A nanobody against a STAS-like domain protein

The starting design is a nanobody that sets its binding loops (CDRs) and part of its framework against the helices and neighbouring strands of a STAS-like domain-containing protein from Burkholderiaceae. All structures and binding changes here are computer predictions, not laboratory measurements.

Target: MKRLVFAPEYTDLASRRLAADLRVDVAKALVDGHFVSIDLRRVESVSESYADELFGILAIGLGLEEFVKRVAILHANGHVLRVIAQALKDRLEEGDAVAARSQIQSLVAAKHASNRRLAHC

Starting design: QVQLQESGGGLVQAGGSLRLSCAASGTTSGFYFDGWYRQAPGKQREWVAGILPGDVTFYADFVKGRFTISRDNAKNTVFLQMNSLKPEDTAVYYCNRYDLSSDDTDGPWGKGTQVTVSS

Computed backbone of the complex, before any changes:
Amino acid sequence: MKRLVFAPEYTDLASRRLAADLRVDVAKALVDGHFVSIDLRRVESVSESYADELFGILAIGLGLEEFVKRVAILHANGHVLRVIAQALKDRLEEGDAVAARSQIQSLVAAKHASNRRLAHC
Amino acid sequence: QVQLQESGGGLVQAGGSLRLSCAASGTTSGFYFDGWYRQAPGKQREWVAGILPGDVTFYADFVKGRFTISRDNAKNTVFLQMNSLKPEDTAVYYCNRYDLSSDDTDGPWGKGTQVTVSS
Repeated sequence: MKRLVFAPEYTDLASRRLAADLRVDVAKALVDGHFVSIDLRRVESVSESYADELFGILAIGLGLEEFVKRVAILHANGHVLRVIAQALKDRLEEGDAVAARSQIQSLVAAKHASNRRLAHC
Repeated sequence: QVQLQESGGGLVQAGGSLRLSCAASGTTSGFYFDGWYRQAPGKQREWVAGILPGDVTFYADFVKGRFTISRDNAKNTVFLQMNSLKPEDTAVYYCNRYDLSSDDTDGPWGKGTQVTVSS
């Protein structure tokens, strides 16, 4: 079990695609049982979409408690931290809505009785 | 080294209110996720509410607007205002702090404060 460090090299993080690429590497480290530090000392700003793609999606996948336990966010300035905190909130509220909808869909599928499964999703 | 102490628990009738406090000692620097958790007898501990810097708050679904988490940075204290209490809220309530700006993933737990809601 190790702590792996990821340090984005851009001062302004705005690309959802680059955030997703980084998230894949971070998620692999977390699945392998490692702890992760994301070093933001070079970062002056982060867009809402970047913060959501990297941190929001990780948090909903792990659950908020596990995320705060295993993911450290190092040397971020106050503005960046506020953007990250808001992205976590927005994603978790969206995740709750999706979970409730999925519950309703599962009840409908159970009434059909023959096509119970959600592995295709 | 940070130590946490919960207070404010007690016995209250259903529909009543209590305000829990969690006083943290030690350093005040860091990016903290402060949270309240509860454990009823025979059940696993469950998360209740959390707060990040900038007063960004999070709540478990069962709270349904009845509880409010807040923080006083000057006093290094986190509060849980609990309104419209129900017997199923009976549990020991704990606070915990994660420092997201540190490589140390474990934060301290308080001793807990008992909340008992009578019908």

Numbering runs sequentially along each chain, without an antibody scheme. The binder's Phe33, Trp47, Phe58, Tyr98 and Leu100 cover a greasy patch around target Leu64 and Val68. CDR2 lies along target Ala85 and Lys89, while in CDR3 Asp103 forms a salt bridge with target Arg3. This design is the first reference against which mutants are compared.

Problem: Do Val56→Met and Thr57→Trp, in CDR2, undermine what the reference does well?

Solution: Yes, predicted binding weakens. Val56 rests against target Ala85 and Lys89, and Thr57 makes a backbone hydrogen bond with that lysine. The mutant cannot be placed reliably, so crowding by the larger side chains is only a guess.

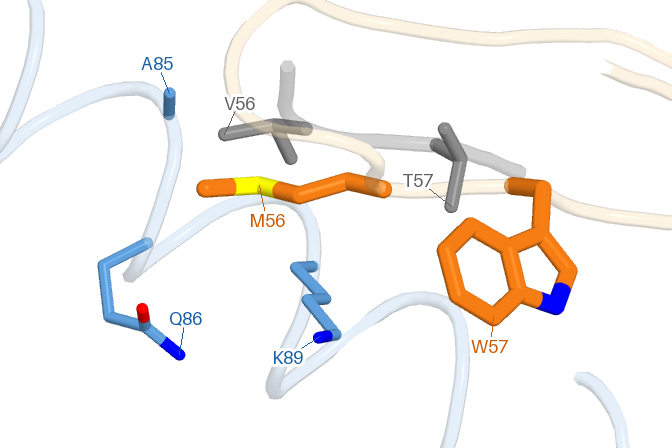
Val56→Met and Thr57→Trp beside target Ala85, Gln86 and Lys89, with old side chains gray, new ones orange and target residues blue. Only one of the repeated predictions is pictured each time, with dashes for its possible hydrogen bonds; a bond that most other predictions lack is treated as absent in the text.

Problem: Would Ser101→Gly and Gly107→Ser, in CDR3, make the binder better?

Solution: Probably, yes: predicted binding improves, and this becomes the reference. Position 101 only grazes target Ile73 and Leu74 either way, position 107 stays clear, and Asp103 loses a hydrogen bond to target Ser37. The contacts do not explain the gain.

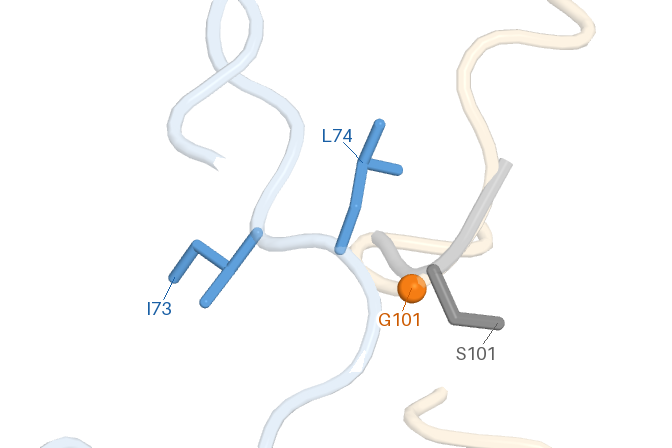
Ser101→Gly near target Ile73 and Leu74.

Problem: If the reference acquires Pro53→Leu in CDR2 and Ser102→Tyr in CDR3, which way does binding move?

Solution: Far upward, by prediction, and both mutations are kept. Proline merely brushes target Ala85, whereas leucine settles against it and Arg82. The binder's Asp55 gains a salt bridge to that arginine, and Phe31 reaches target Ile73. Position 102 remains marginal beside target Ala72 and Leu74, so leucine's nonpolar reach is the likelier cause, though it is not tested alone.

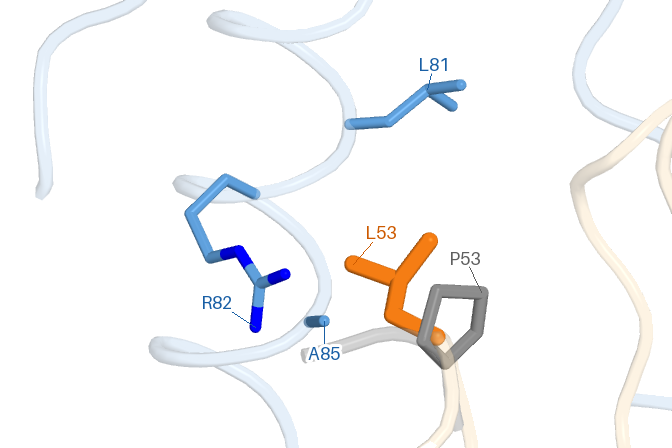
Pro53→Leu beside target Leu81, Arg82 and Ala85.

Problem: Verdict on Phe33→Trp, Asp55→Phe and Thr105→Asp, one in each CDR?

Solution: Strongly detrimental, as modelled. In the reference, Phe33 covers target Leu64 and Val68, Asp55 pairs with target Arg82, and Thr105 skims target Lys69. No dependable arrangement emerges for the mutant. Extra bulk at 33 or the lost charge at 55 could be responsible.

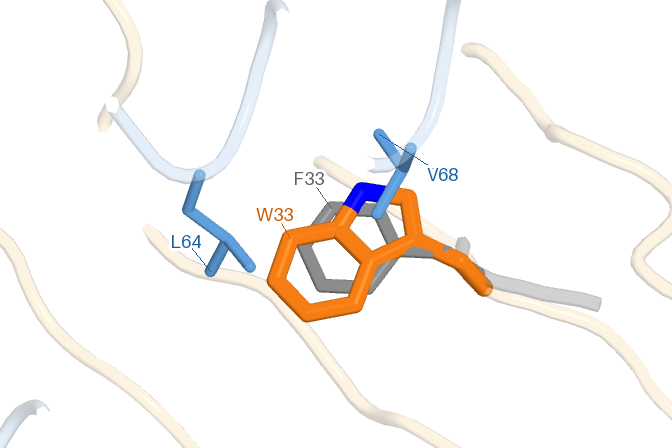
Phe33→Trp near target Leu64 and Val68, with the mutant laid onto the earlier design's pose.

Problem: Do Phe58→Asn in CDR2 and Asp103→Glu in CDR3 undercut the reference?

Solution: Yes, severely, the prediction says. Phe58 nestles among target Leu64, Leu88, Lys89 and Leu92, where small, polar asparagine makes only glancing contact. The binder's Trp47, Leu52 and Leu53 also lose packing. Glu103 keeps its hydrogen bonds and adds contact with target Leu74, so suspicion falls on the missing ring.

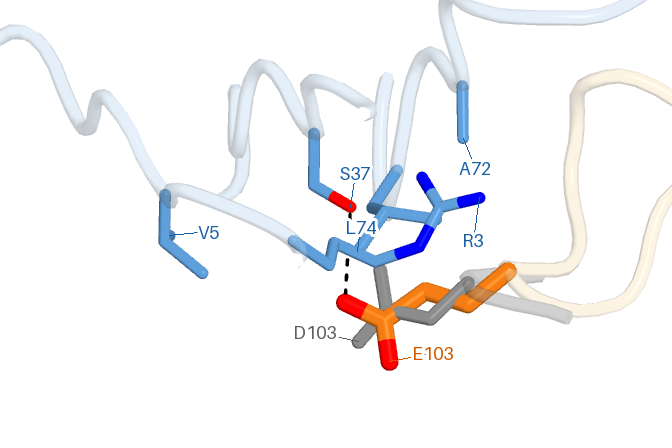
Asp103→Glu among target Arg3, Ser37 and Leu74.

Problem: Would Asp55→Tyr and Val56→Tyr, in CDR2, improve the binder?

Solution: Probably not; predicted binding looks far worse. Tyr56 keeps valine's contacts and adds target Gln86, but Tyr55 gives up the salt bridge to target Arg82, and Leu53 leaves that arginine too. Trp47 loses target Leu64. The added aromatic surface apparently cannot compensate.

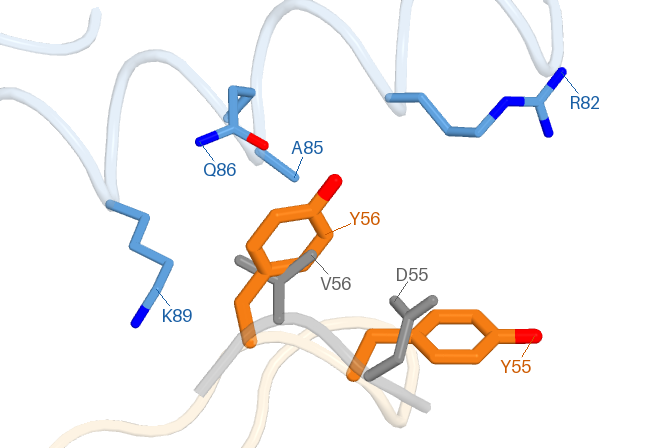
Asp55→Tyr and Val56→Tyr near target Arg82, Ala85, Gln86 and Lys89.

Problem: Suppose the reference takes on Leu53→Ser in CDR2 and Asp103→Ser in CDR3. Where does binding go?

Solution: Steeply downward, according to the prediction. Ser53 abandons target Arg82 and Ala85, and Asp55's salt bridge disappears. Aspartate at 103 leans on target Arg3 and hydrogen-bonds to Ser37, but serine retains only the backbone bond to Arg3. Both serines seem too short.

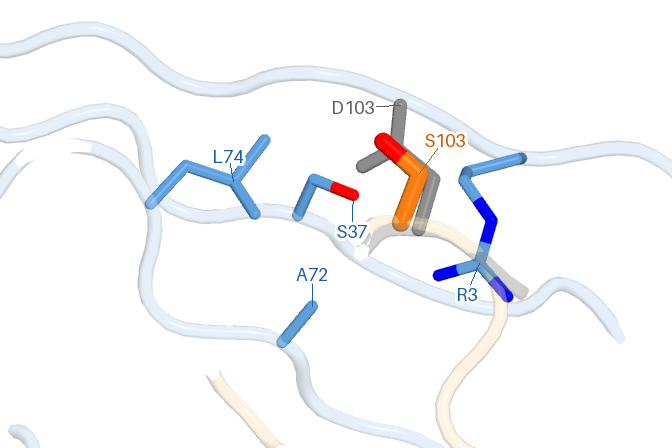
Asp103→Ser near target Arg3, Ser37 and Leu74.

Problem: What is the verdict on Asp55→Ser in CDR2 and Asp106→Glu in CDR3?

Solution: Detrimental to predicted binding. Neutral serine loses the bridge to target Arg82, and Val56 slips off target Ala85. Position 106 goes from no lasting contact to a faint touch on target Lys69. The broken charge pair is the plausible cost.

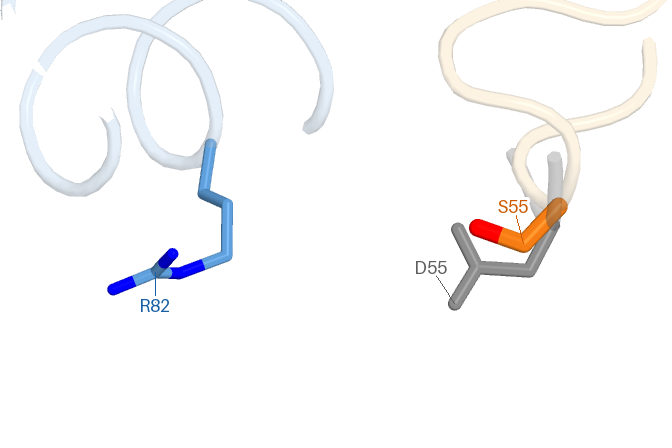
Asp55→Ser beside target Arg82.

Problem: Do Leu52→Val in CDR2 and Thr105→Ile in CDR3 erode the reference's strengths?

Solution: Yes, binding is expected to weaken. Shorter valine hardly reaches target Ala85, which Leu53 also releases, and Ile105 loses threonine's light touch on target Lys69. Position 52 may need leucine's length.

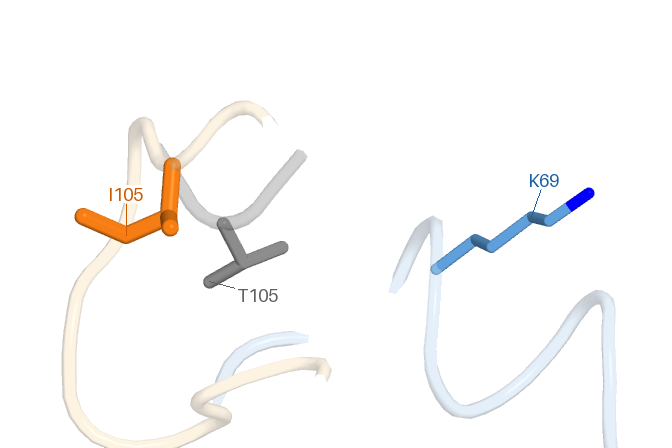
Thr105→Ile near target Lys69.

Problem: Would Leu53→Glu in CDR2 and Asp103→His in CDR3 give a better binder?

Solution: Probably not; it is modelled as much worse. Glutamate might seem a natural partner for target Arg82, yet it only grazes target Ala85, and Asp55's bridge is lost. His103 keeps contact with target Arg3 and Ser37 but drops the backbone hydrogen bond. Nonpolar packing may suit position 53 better than charge.

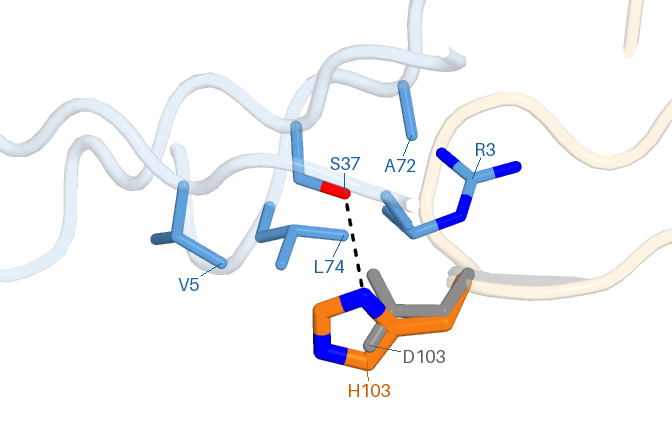
Asp103→His among target Arg3, Ser37 and Leu74.

Problem: With Phe33→Leu in CDR1 and Leu53→Phe in CDR2, which direction would binding take?

Solution: Sharply downward, as computed. Leu33 still meets target Leu64 and Val68, but Phe53 keeps only target Ala85 and loses Arg82. Asp55's bridge goes, along with packing by Trp47 and Val56. Shape evidently matters, even among hydrophobic side chains.

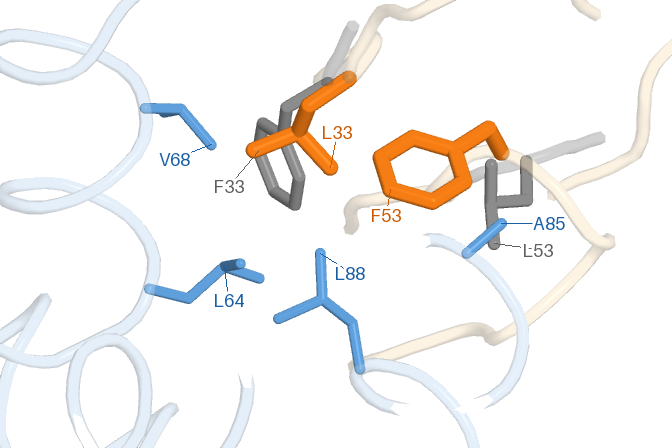
Phe33→Leu and Leu53→Phe near target Leu64, Val68, Ala85 and Leu88, with the old binder laid onto the new pose.

Problem: Verdict on Phe31→Tyr in CDR1 and Leu100→Ile in CDR3?

Solution: Very detrimental, by prediction. Tyr31 holds target Leu81 but loses Ile73. Ile100 preserves the backbone-to-backbone hydrogen bond with target Ile73 but loses Val68, while Leu53 trades target Arg82 for Leu81. An added hydroxyl or a shifted branch may spoil a close nonpolar fit.

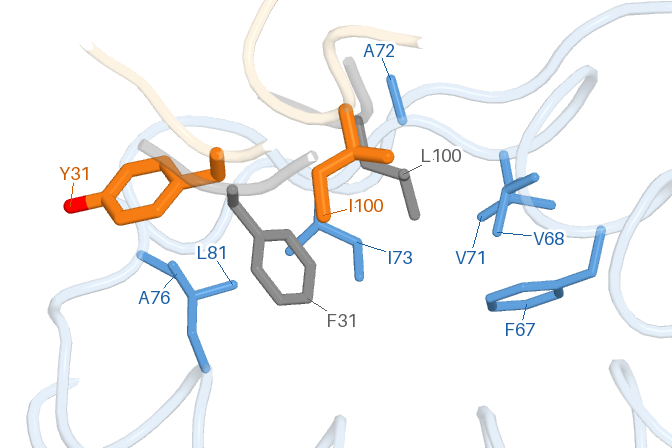
Phe31→Tyr and Leu100→Ile around target Val68, Ile73 and Leu81.

Problem: Do Phe31→Ile in CDR1 and Asp106→Glu in CDR3 undermine the reference?

Solution: Yes, predicted binding falls markedly. Ile31 retains target Ile73 and Leu81, and Glu106 brushes target Lys69, so the mutated sites explain little. Elsewhere, Leu53 and Asp55 both release target Arg82 and Trp47 loses target Leu64, suggesting a shifted fit.

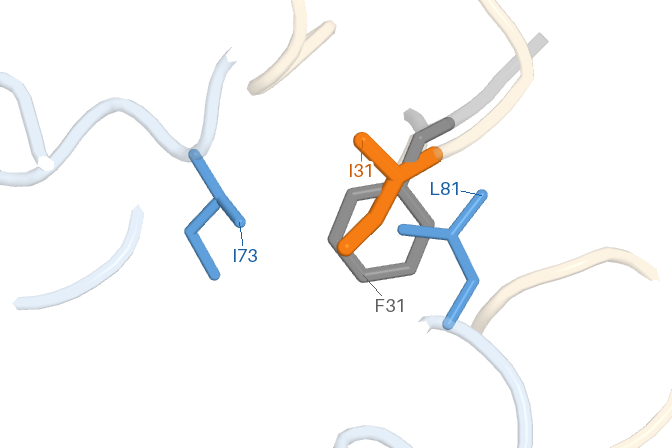
Phe31→Ile beside target Ile73 and Leu81.

Problem: Would Phe31→Val in CDR1 and Asp106→Pro in CDR3 help?

Solution: Probably not; the prediction is far worse. Valine keeps target Leu81 but loses Ile73, presumably for lack of reach. Position 106 stays off the target, though proline could distort the loop: Asp103 loses its backbone bond to target Arg3.

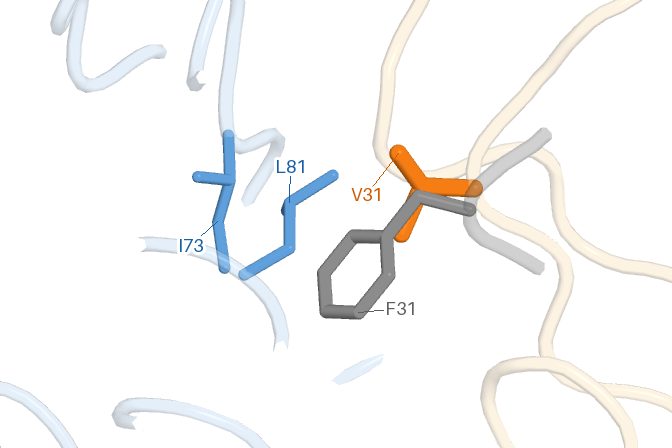
Phe31→Val beside target Ile73 and Leu81.

Problem: If the reference gains Tyr32→Thr in CDR1, plus Asp103→Met and Asp106→Asn in CDR3, how does binding move?

Solution: Upward, most likely, and this predicted gain makes it the reference. Met103 keeps the backbone bond to target Arg3, exchanging aspartate's other contacts for a hydrophobic one with target Leu74. Position 32 stays clear, Asn106 skims target Lys69, and Leu53 moves from target Ala85 to Leu81. Methionine may help, but no mutation can be credited alone.

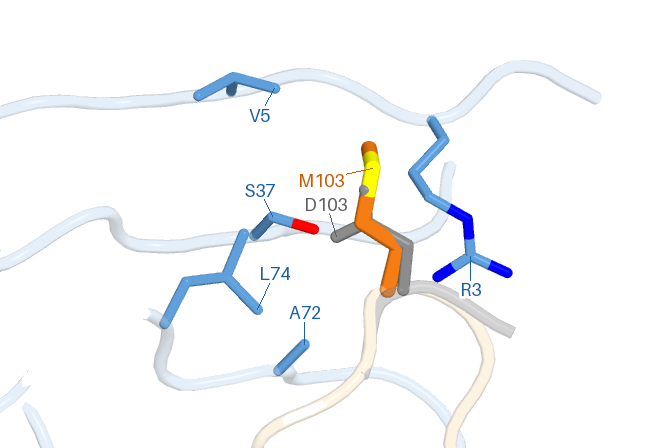
Asp103→Met among target Arg3, Ser37 and Leu74.

Problem: And the verdict on Tyr98→Phe, Leu100→Gly and Tyr102→Ser, in CDR3?

Solution: Heavily detrimental, as predicted. Tyr98 lies against target Val68 and Lys69, Leu100 covers that valine and bonds to target Ile73's backbone, and Tyr102 is peripheral. The mutant has no trustworthy placement. Glycine may remove packing and loosen the loop.

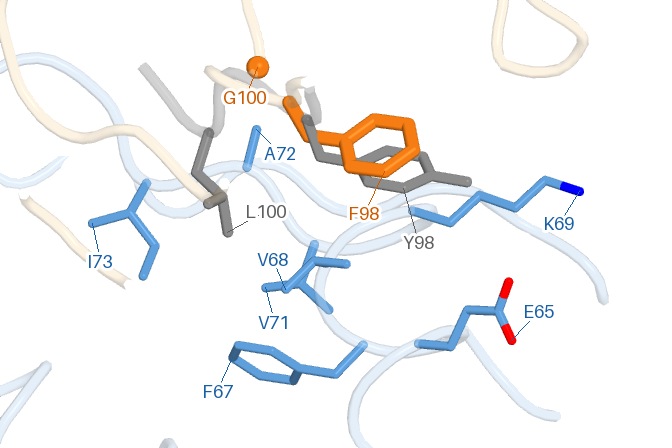
Tyr98→Phe and Leu100→Gly near target Val68, Lys69 and Ile73, with the mutant laid onto the earlier design's pose.

The best design carries Tyr32→Thr, Pro53→Leu, Ser101→Gly, Ser102→Tyr, Asp103→Met, Asp106→Asn and Gly107→Ser. Its interface is modelled with confidence, and it is predicted to bind far better than the start.

Final design: QVQLQESGGGLVQAGGSLRLSCAASGTTSGFTFDGWYRQAPGKQREWVAGILLGDVTFYADFVKGRFTISRDNAKNTVFLQMNSLKPEDTAVYYCNRYDLGYMDTNSPWGKGTQVTVSS

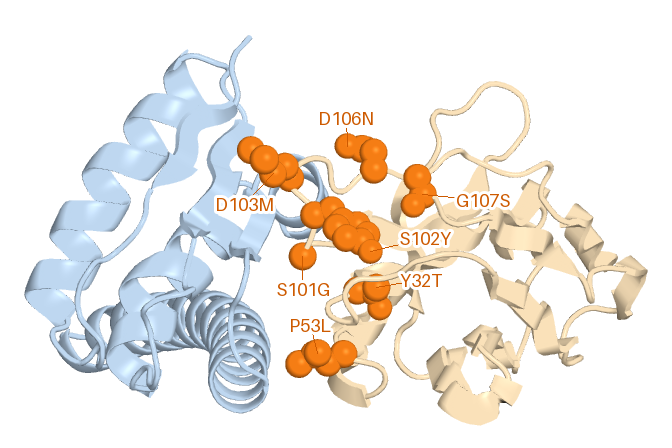
The whole final complex, with the target pale blue, the binder pale orange and side chains that differ from the start as orange spheres.

The predictions favor well-fitted hydrophobic cover for this target: binder Phe31 on Ile73 and Leu81, Phe33 and Trp47 on Leu64, Tyr98 and Leu100 on Val68, and Phe58 among Leu64, Leu88 and Leu92. In CDR2 they favor leucines at 52 and 53, a compact residue at 56, and Asp55 opposite target Arg82. In CDR3 they favor backbone hydrogen bonds to target Ile73 and Arg3, and position 103 can do without charge, with methionine reaching target Leu74.

Although these mutations all come in combinations, the predictions argue against replacing Phe31 or Phe58, adding bulk at 55 to 57, shortening the interface leucines, or removing Asp55's charge.